# A minibinder for an archaeal peptidyl-prolyl cis-trans isomerase

The target is a peptidyl-prolyl cis-trans isomerase from Archaea.

Target sequence: MAIKDGDTIKIDYTGTLDDGTVFDSSEDHGEPLEFTVGARQVIPGFEDAVRGMEVGEEKTFRIEASEAYGAHDPNLIQTFPRSALQSDTEIEVGMIIMLGTTDGQEMPAMITELTEETIIIDVNHPLAGQALTFSIKIIEA

Starting binder: MEYPKRFLKTLKDGKKIKRVKVIPKGSEAQKKLLKKLRRSGPLPPGEGDDEEYYRAIYNEYFDQ

Folding the sequences together gives this model.
């Protein structure tokens, strides 16, 4: 019947950003997403959307950035010297660099700006600041 | 403190970058990494959003 907490369900989904970019889909992973409702296995807005749905039902819903991966945090943007990149590897804006520190910390970062002497990196989650729109279909409940 | 903030604090405290791997814009490697990072879209962020999560992605992707 209607989906409720404790039910294990399978869904097909497509996630899009406001600019139309598909950021994720169950098709890309080759199988429906399976999860137990109320078990905090998906973000809360996703659980809220499926409650009360029935097999075969489709729904489209939007999750605001604050309820998804949070606002883009400008404190997670950092300038540091290009000389800190020991390899002198050719870099450009839009590249991701994997940084490792001398004490063993590792972090992917997006290069957002370059000068001759500095780079600016962004270590926000790639979906920070993005509202997420999901189109789903209940496959199995 | 969230791990991205701790990481940046480590850089500000004068720790040196030991290892850099560049992932070219538009490469298959970048597409796969972004897909893995974005895959957590319907899934909640891990508690701590933390060093183990980023290390696991790093190791899975670059431990070749």
């Amino acid at each position: 019947m209607a989906i409720k907490d404790g039910d294990t369900i399978k869904i097909d989904y497509t996630g899009t950003l406001d600019d139309g970019t598909v950021f994720d889909s169950s098709e890309d992973h080759g199988e429906p997403l399976e999860f137990t409702v109320g078990a905090r296995q998906v973000i809360p807005g996703f659980e809220d959307a499926v409650r009360g749905m029935e097999v075969g039902e489709e729904k489209t819903f939007r999750i605001e950035a604050s309820e998804a991966y949070g606002a883009h945090d400008p404190n997670l943007i950092q300038t540091f010297p290009r000389s800190a990149l020991q390899s002198d590897t050719e870099i450009e804006v839009g590249m991701i660099i994997m940084l490792g520190t001398t004490d063993g910390q590792e972090m992917p970062a997006m290069i957002t700006e370059l000068t001759e002497e500095t780079i600016i990196i962004d270590v926000n989650h790639p979906l920070a600041g993005q509202a997420l729109t999901f189109s789903i279909k209940i496959i199995e409940a | 403190m969230e791990y991205p903030k701790r990481f940046l604090k480590t850089l500000k405290d004068g720790k040196k970058i030991k290892r850099v791997k560049v992932i070219p814009k538009g490469s298959e490697a970048q597409k796969k990494l972004l897909k893995k990072l974005r895959r957590s879209g319907p899934l909640p962020p891990g508690e701590g959003d933390d060093e183990e999560y980023y290390r696991a992605i790093y190791n899975e992707y670059f431990d070749q």

All structures and binding effects described here are computed predictions, not measurements.

## The pocket loop, the strand and helix 1

Problem: What would you expect if L8I/D13S/K18E/P42L were applied to the binder?

Solution: Expect weaker binding, likely, so the starting design remains the parent. Its loop residue P42 sits in a pocket of target Y13, L33, F46 and F134, while L8 on helix 1 rests against target L76, Q78 and V123. The candidate cannot be placed reliably on the target, so contacts cannot single out a culprit.

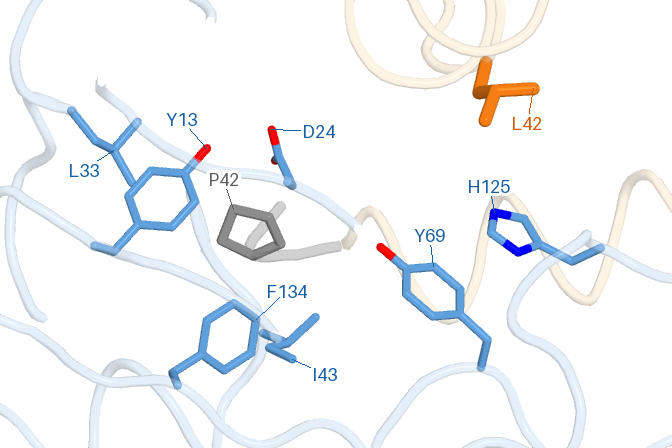
P42L is overlaid on the parent's pose, with the old side chain gray, the new one orange, and target residues including Y13, L33 and F134 blue. In every panel, a dashed line is a polar contact in that particular model; some don't hold up in repeat predictions, and the text doesn't count them.

Problem: Is L8K/V22A/Y54A/N59S harmful or helpful to the complex?

Solution: Harmful, by prediction. In the parent, strand residue V22 touches target I91, M95 and I97, and Y54 on helix 3 covers target M107 and P108. Trimming both while putting a charge at position 8 plausibly costs hydrophobic packing, though no dependable model of this complex emerges.

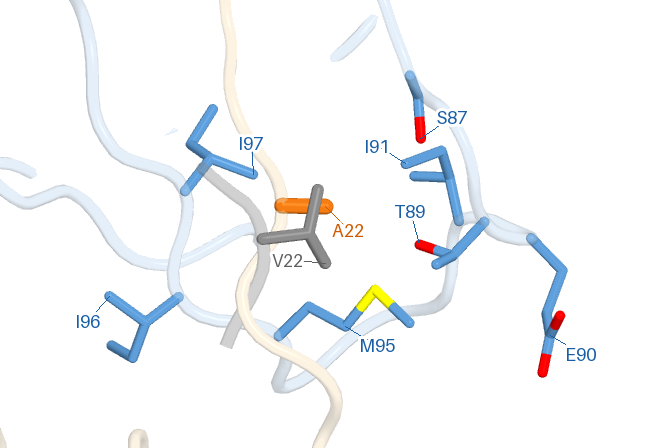
V22A is shown with target T89, I91, M95 and I97.

Problem: Does T10S/K18T/V22F help or hurt?

Solution: It helps predicted binding, and this candidate becomes the parent. Binder F22 still meets target I91 and I97 and now reaches Q86, S87 and I111. Binder S10 keeps the hydrogen bond to target Q105, and T18 the backbone bond to target G100. The ring may fill space that valine leaves empty, but it is not tested alone.

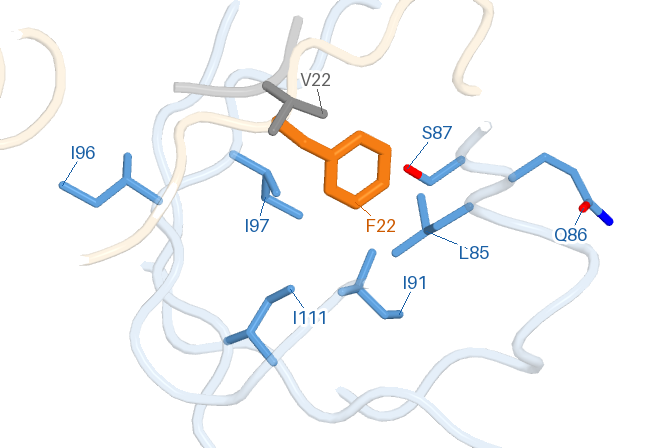
V22F is shown among target Q86, S87, I91, I97 and I111.

Problem: What would you expect from P4A/S40Q?

Solution: Expect stronger binding, probably; both mutations carry forward. On helix 1, A4 retains target L76 and M107 and adds V123. In the loop, Q40 trades a backbone hydrogen bond with target Y69 for a bond to target Y13 and contact with H29. Either a closer helix fit or glutamine's longer polar reach could explain the gain.

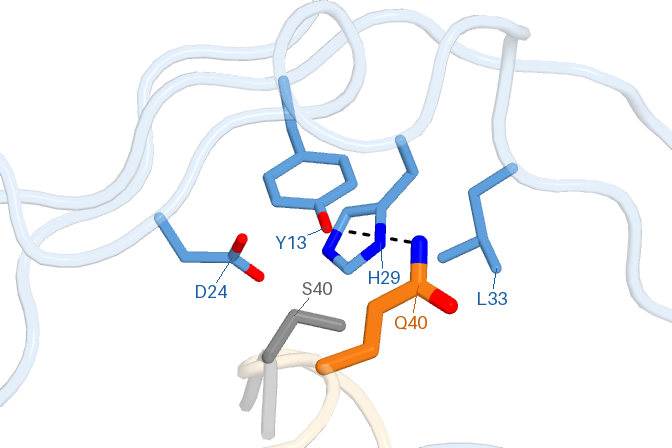
S40Q appears with target Y13, D24, H29 and L33.

## The strand's neighbours and helix 3

Problem: Is K16R/R55L harmful or helpful?

Solution: Very harmful in the prediction. Loop residue R16 gains a backbone bond with target T102, but position 55 on helix 3 gives up its hydrogen bond to the target G104 backbone and lies against E106. Leucine's side chain cannot donate that bond, which may matter. Binder K15 also lets go of target T101 and Q105.

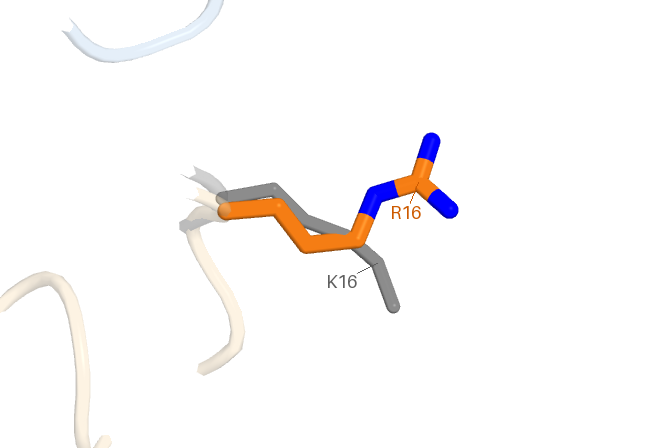
K16R is shown with no target residue near enough to draw.

Problem: Does K21R/E51D help or hurt?

Solution: It hurts predicted binding badly, although both charges are conserved. Strand position 21 keeps its backbone pairing with target M98, and position 51 on helix 3 loses only a glancing contact with target Q105. Binder K15 loses its bond to that same glutamine, but these shifts hardly explain so large a drop.

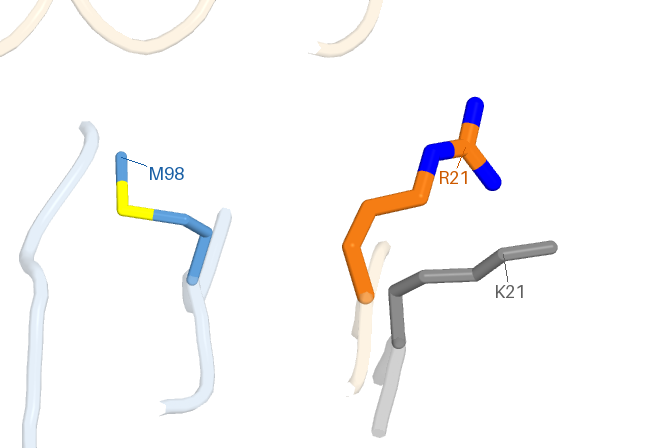
K21R is shown beside target M98.

Problem: What would you expect if the parent received K15G/F22V/K25S/G41F?

Solution: Expect much weaker binding. Glycine at loop position 15 removes a salt bridge to target D103 and a hydrogen bond to Q105, and binder V22 falls short of target L85, S87 and I111. Binder F41 enters the pocket and S25 bonds to the backbone of target G94 and M95, apparently without making up the difference.

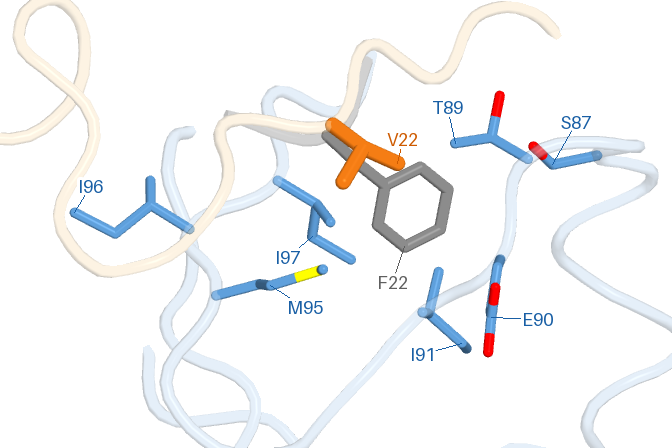
F22V appears with target S87, T89, I91, M95 and I97.

## Helix 1 and the loops

Problem: Is A4G/L8Q/I23L/P24D harmful or helpful to the complex?

Solution: Strongly harmful, as modelled. Binder G4 only grazes target L76, M107 and V123. Binder Q8 bonds to the target N75 backbone but leaves Q78 and V123. Since L23 preserves strand pairing and position 24 stays peripheral, poorer nonpolar packing under helix 1 is a reasonable suspect.

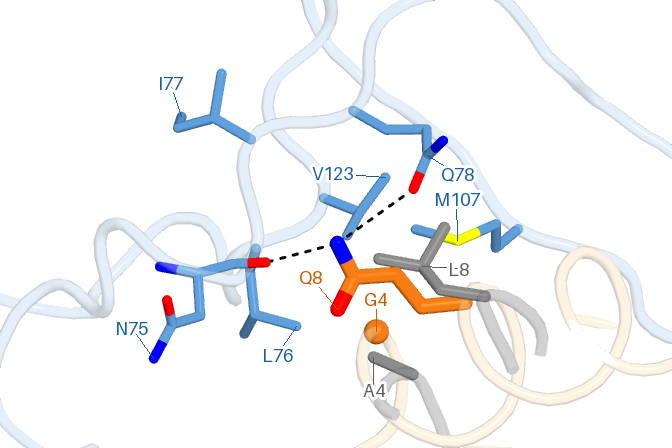
L8Q and A4G are shown with target N75, L76, Q78, M107 and V123.

Problem: Does L8F/P42L/E51Q help or hurt?

Solution: It is predicted to hurt greatly, and no trustworthy bound arrangement is found. Phenylalanine may be too bulky for the L8 site against target L76 and V123, and leucine lacks the rigid ring that P42 sets in the pocket. Neither idea can be checked against new contacts.

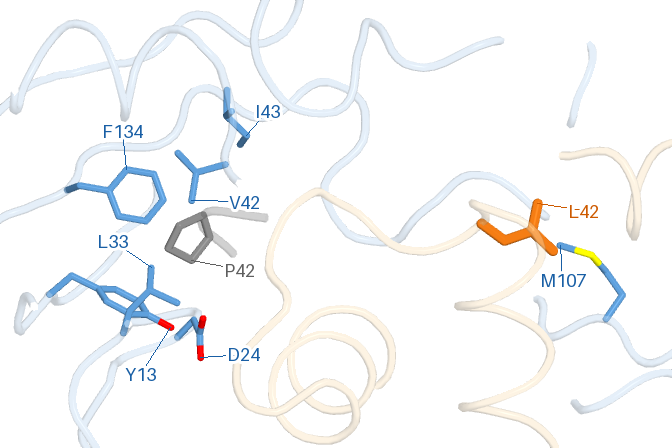
P42L is overlaid on the parent's pose near target Y13, L33, I43 and F134.

Problem: What would you expect from G41M/Y58N?

Solution: Expect far weaker binding. Binder M41 touches target Y13, V42 and F46 but forfeits glycine's backbone hydrogen bonds to target D24 and Y69. On helix 3, N58 adds a bond to the target E106 backbone. As with F41, a large side chain may displace the loop, though losing the Y58 ring could also contribute.

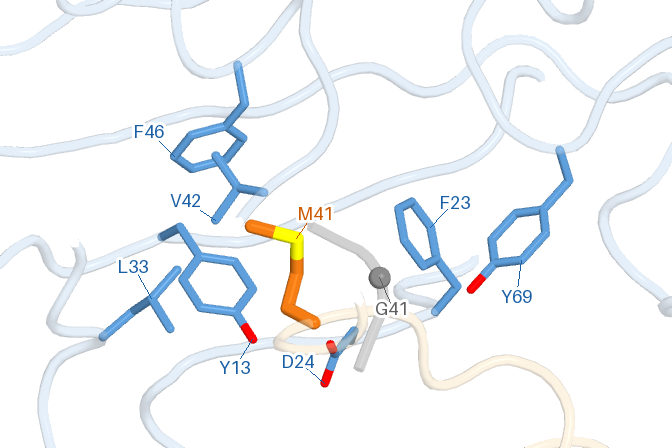
G41M is shown with target Y13, D24, V42, F46 and Y69.

Problem: Is K15L/I17D/Q40A harmful or helpful?

Solution: Very harmful to computed binding. Binder L15 cannot form the salt bridge to target D103, and A40 loses the bond to target Y13. Loop position 17 leaves target F80, L85 and L99, a greasy patch ill suited to aspartate. Binder T18 also loses its pairing with target G100, suggesting that the strand's end lifts away.

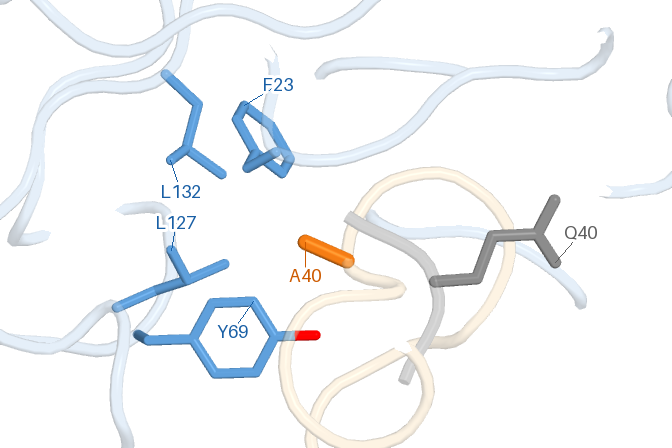
Q40A is shown near target F23, Y69 and L127, with the parent overlaid on the candidate's pose.

Problem: Does M1L/Y3H/K5Y/Y58N help or hurt?

Solution: It hurts severely, according to the prediction. At the binder's N-terminus, L1 only brushes target L76 and H125, and H3 keeps its bond to the target E106 backbone but packs less. Binder Y5 gains a hydrogen bond to target D73, while K15 loses its hold on target D103 and Q105. With Y58N also present, the cause stays unresolved.

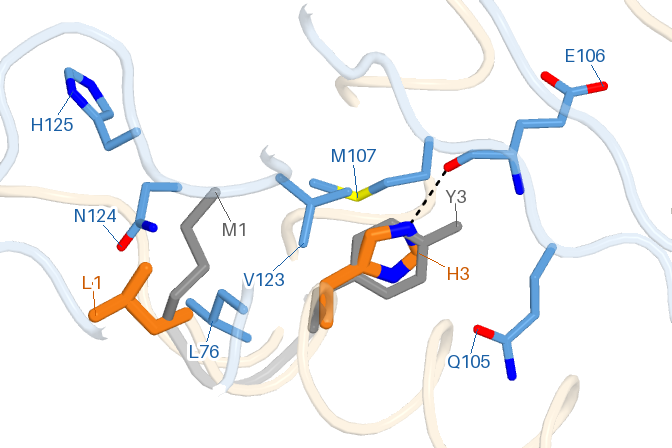
Y3H and M1L appear with target L76, E106, M107 and H125.

## The pocket rim and the paired strands

Problem: What would you expect if K12E/K21I/G41A/P44V were applied?

Solution: Expect stronger binding, probably; this candidate is the new parent. Binder A41 makes backbone hydrogen bonds to target Y13 and D24 and nestles against F23 and Y69. Binder V44 gains a backbone bond with target Q41, plausibly because valine has the amide hydrogen that proline lacks. Binder I21 keeps its pairing with target M98, and E12 has no lasting contact. The loop is the likeliest source of the gain, but no mutation is isolated.

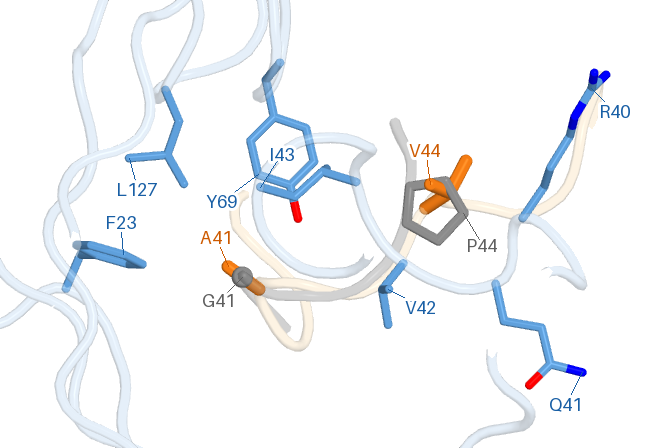
G41A and P44V are shown with target F23, Q41, V42, I43 and Y69.

Problem: Is S10E/R38H/Q40N/E51S harmful or helpful to the complex?

Solution: Predicted to be very harmful. Binder E10 bonds to target Q105 but brings a negative charge near target D103. On helix 2, H38 bonds to the target F23 backbone but loses P126, and the shorter N40 no longer bonds to target Y13. Repulsion and lost reach may both count.

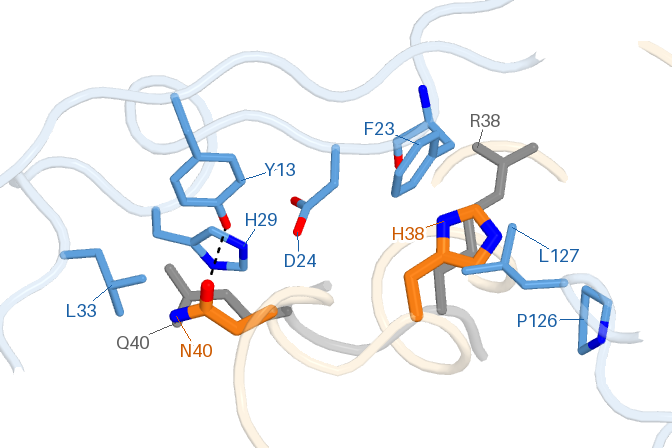
R38H and Q40N appear with target Y13, F23, H29, P126 and L127.

Problem: Does R19T/R55N help or hurt?

Solution: It sharply hurts expected binding. Strand residue R19 forms a salt bridge with target E106 and a hydrogen bond to the M98 backbone; threonine retains only the pairing with target G100. Binder N55 loses the bond to target G104. Arginine's length and charge seem to suit this acidic stretch with its exposed carbonyls.

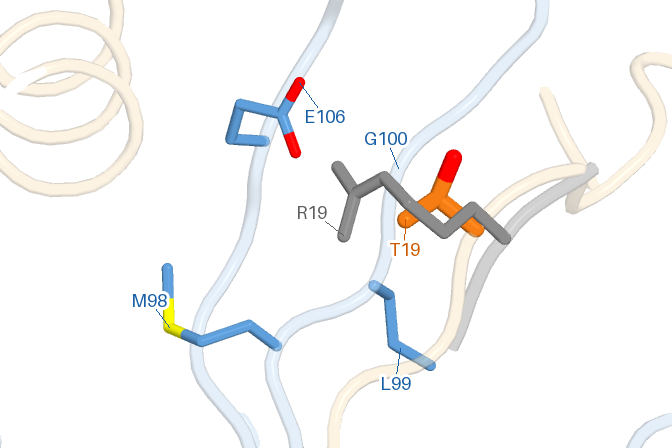
R19T is shown with target M98, L99, G100 and E106.

Problem: What would you expect from Q40L/A41M/P42L?

Solution: Expect much weaker binding. The loop shifts so that binder L40 takes the pocket at target L33, I43, F46 and F134, while L42 merely skims target Y69. Position 42 loses its backbone pairing with target I43, and position 41 its bonds to target Y13 and D24. Hydrophobic filling alone appears insufficient.

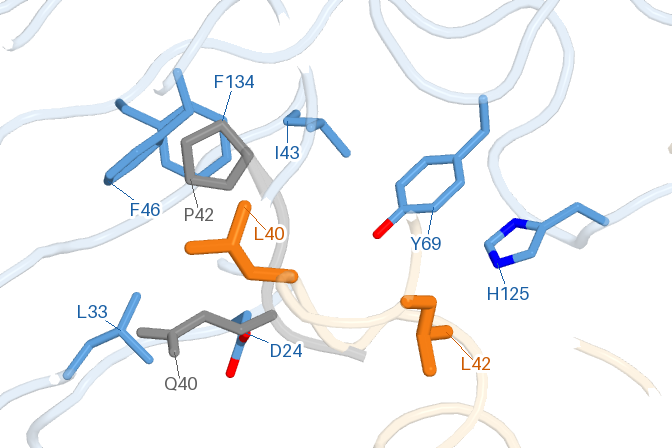
P42L and Q40L are shown near target L33, I43, F46, Y69 and F134, with the parent overlaid on the candidate's pose.

Problem: Is I21M/P24L/E51D harmful or helpful?

Solution: Highly harmful in the prediction, with no reliable placement on the target. In the parent, I21 pairs with target M98 through its backbone, and P24 and E51 scarcely reach the target, so contacts offer little explanation. These residues might instead support the binder's own fold.

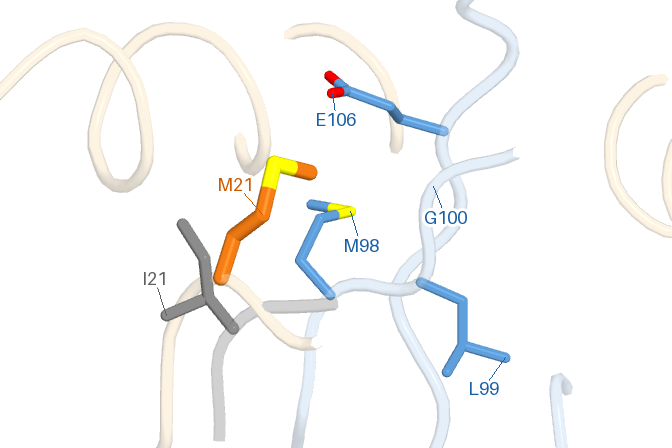
I21M appears with target M98, L99, G100 and E106.

## The whole interface

The best design carries P4A/T10S/K12E/K18T/K21I/V22F/S40Q/G41A/P44V and is predicted to bind far better than the start.

Final binder: MEYAKRFLKSLEDGKKITRVIFIPKGSEAQKKLLKKLRRQAPLVPGEGDDEEYYRAIYNEYFDQ

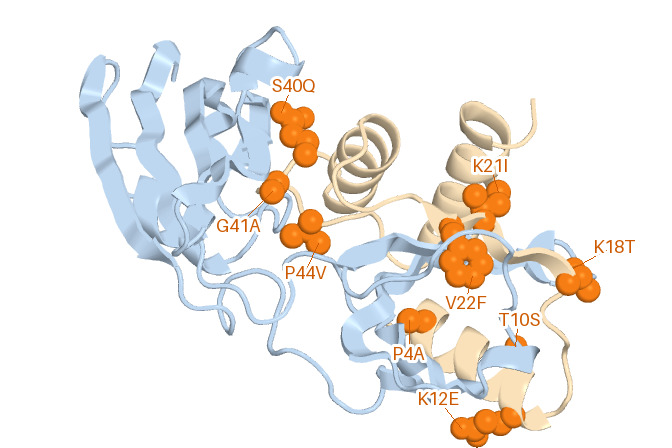
The final complex shows the target in pale blue and the binder in pale orange, with side chains that differ from the start as orange spheres.

Because mutations always come in groups, preferences at single positions are inferences. In the binder's pocket loop, the predictions favor proline at 42, flanked by a long polar Q40, a small A41 and a V44 whose backbone can hydrogen-bond. Along the strand, they favor unbroken backbone pairing with target I96, M98 and G100, supported by a hydrophobic I17 and an aromatic F22. On helix 1, they favor nonpolar A4 and L8 against target L76 and V123. Long, positive side chains at binder K15, R19 and R55 suit the target's D103 to E106 stretch.

The predictions disfavor candidates with leucine at binder position 42, bulk at 41, a small residue at 22, or an acid at 10 or 17. Every candidate replacing binder L8, P24, E51 or Y58 also fares worse, so even positions with little target contact deserve caution.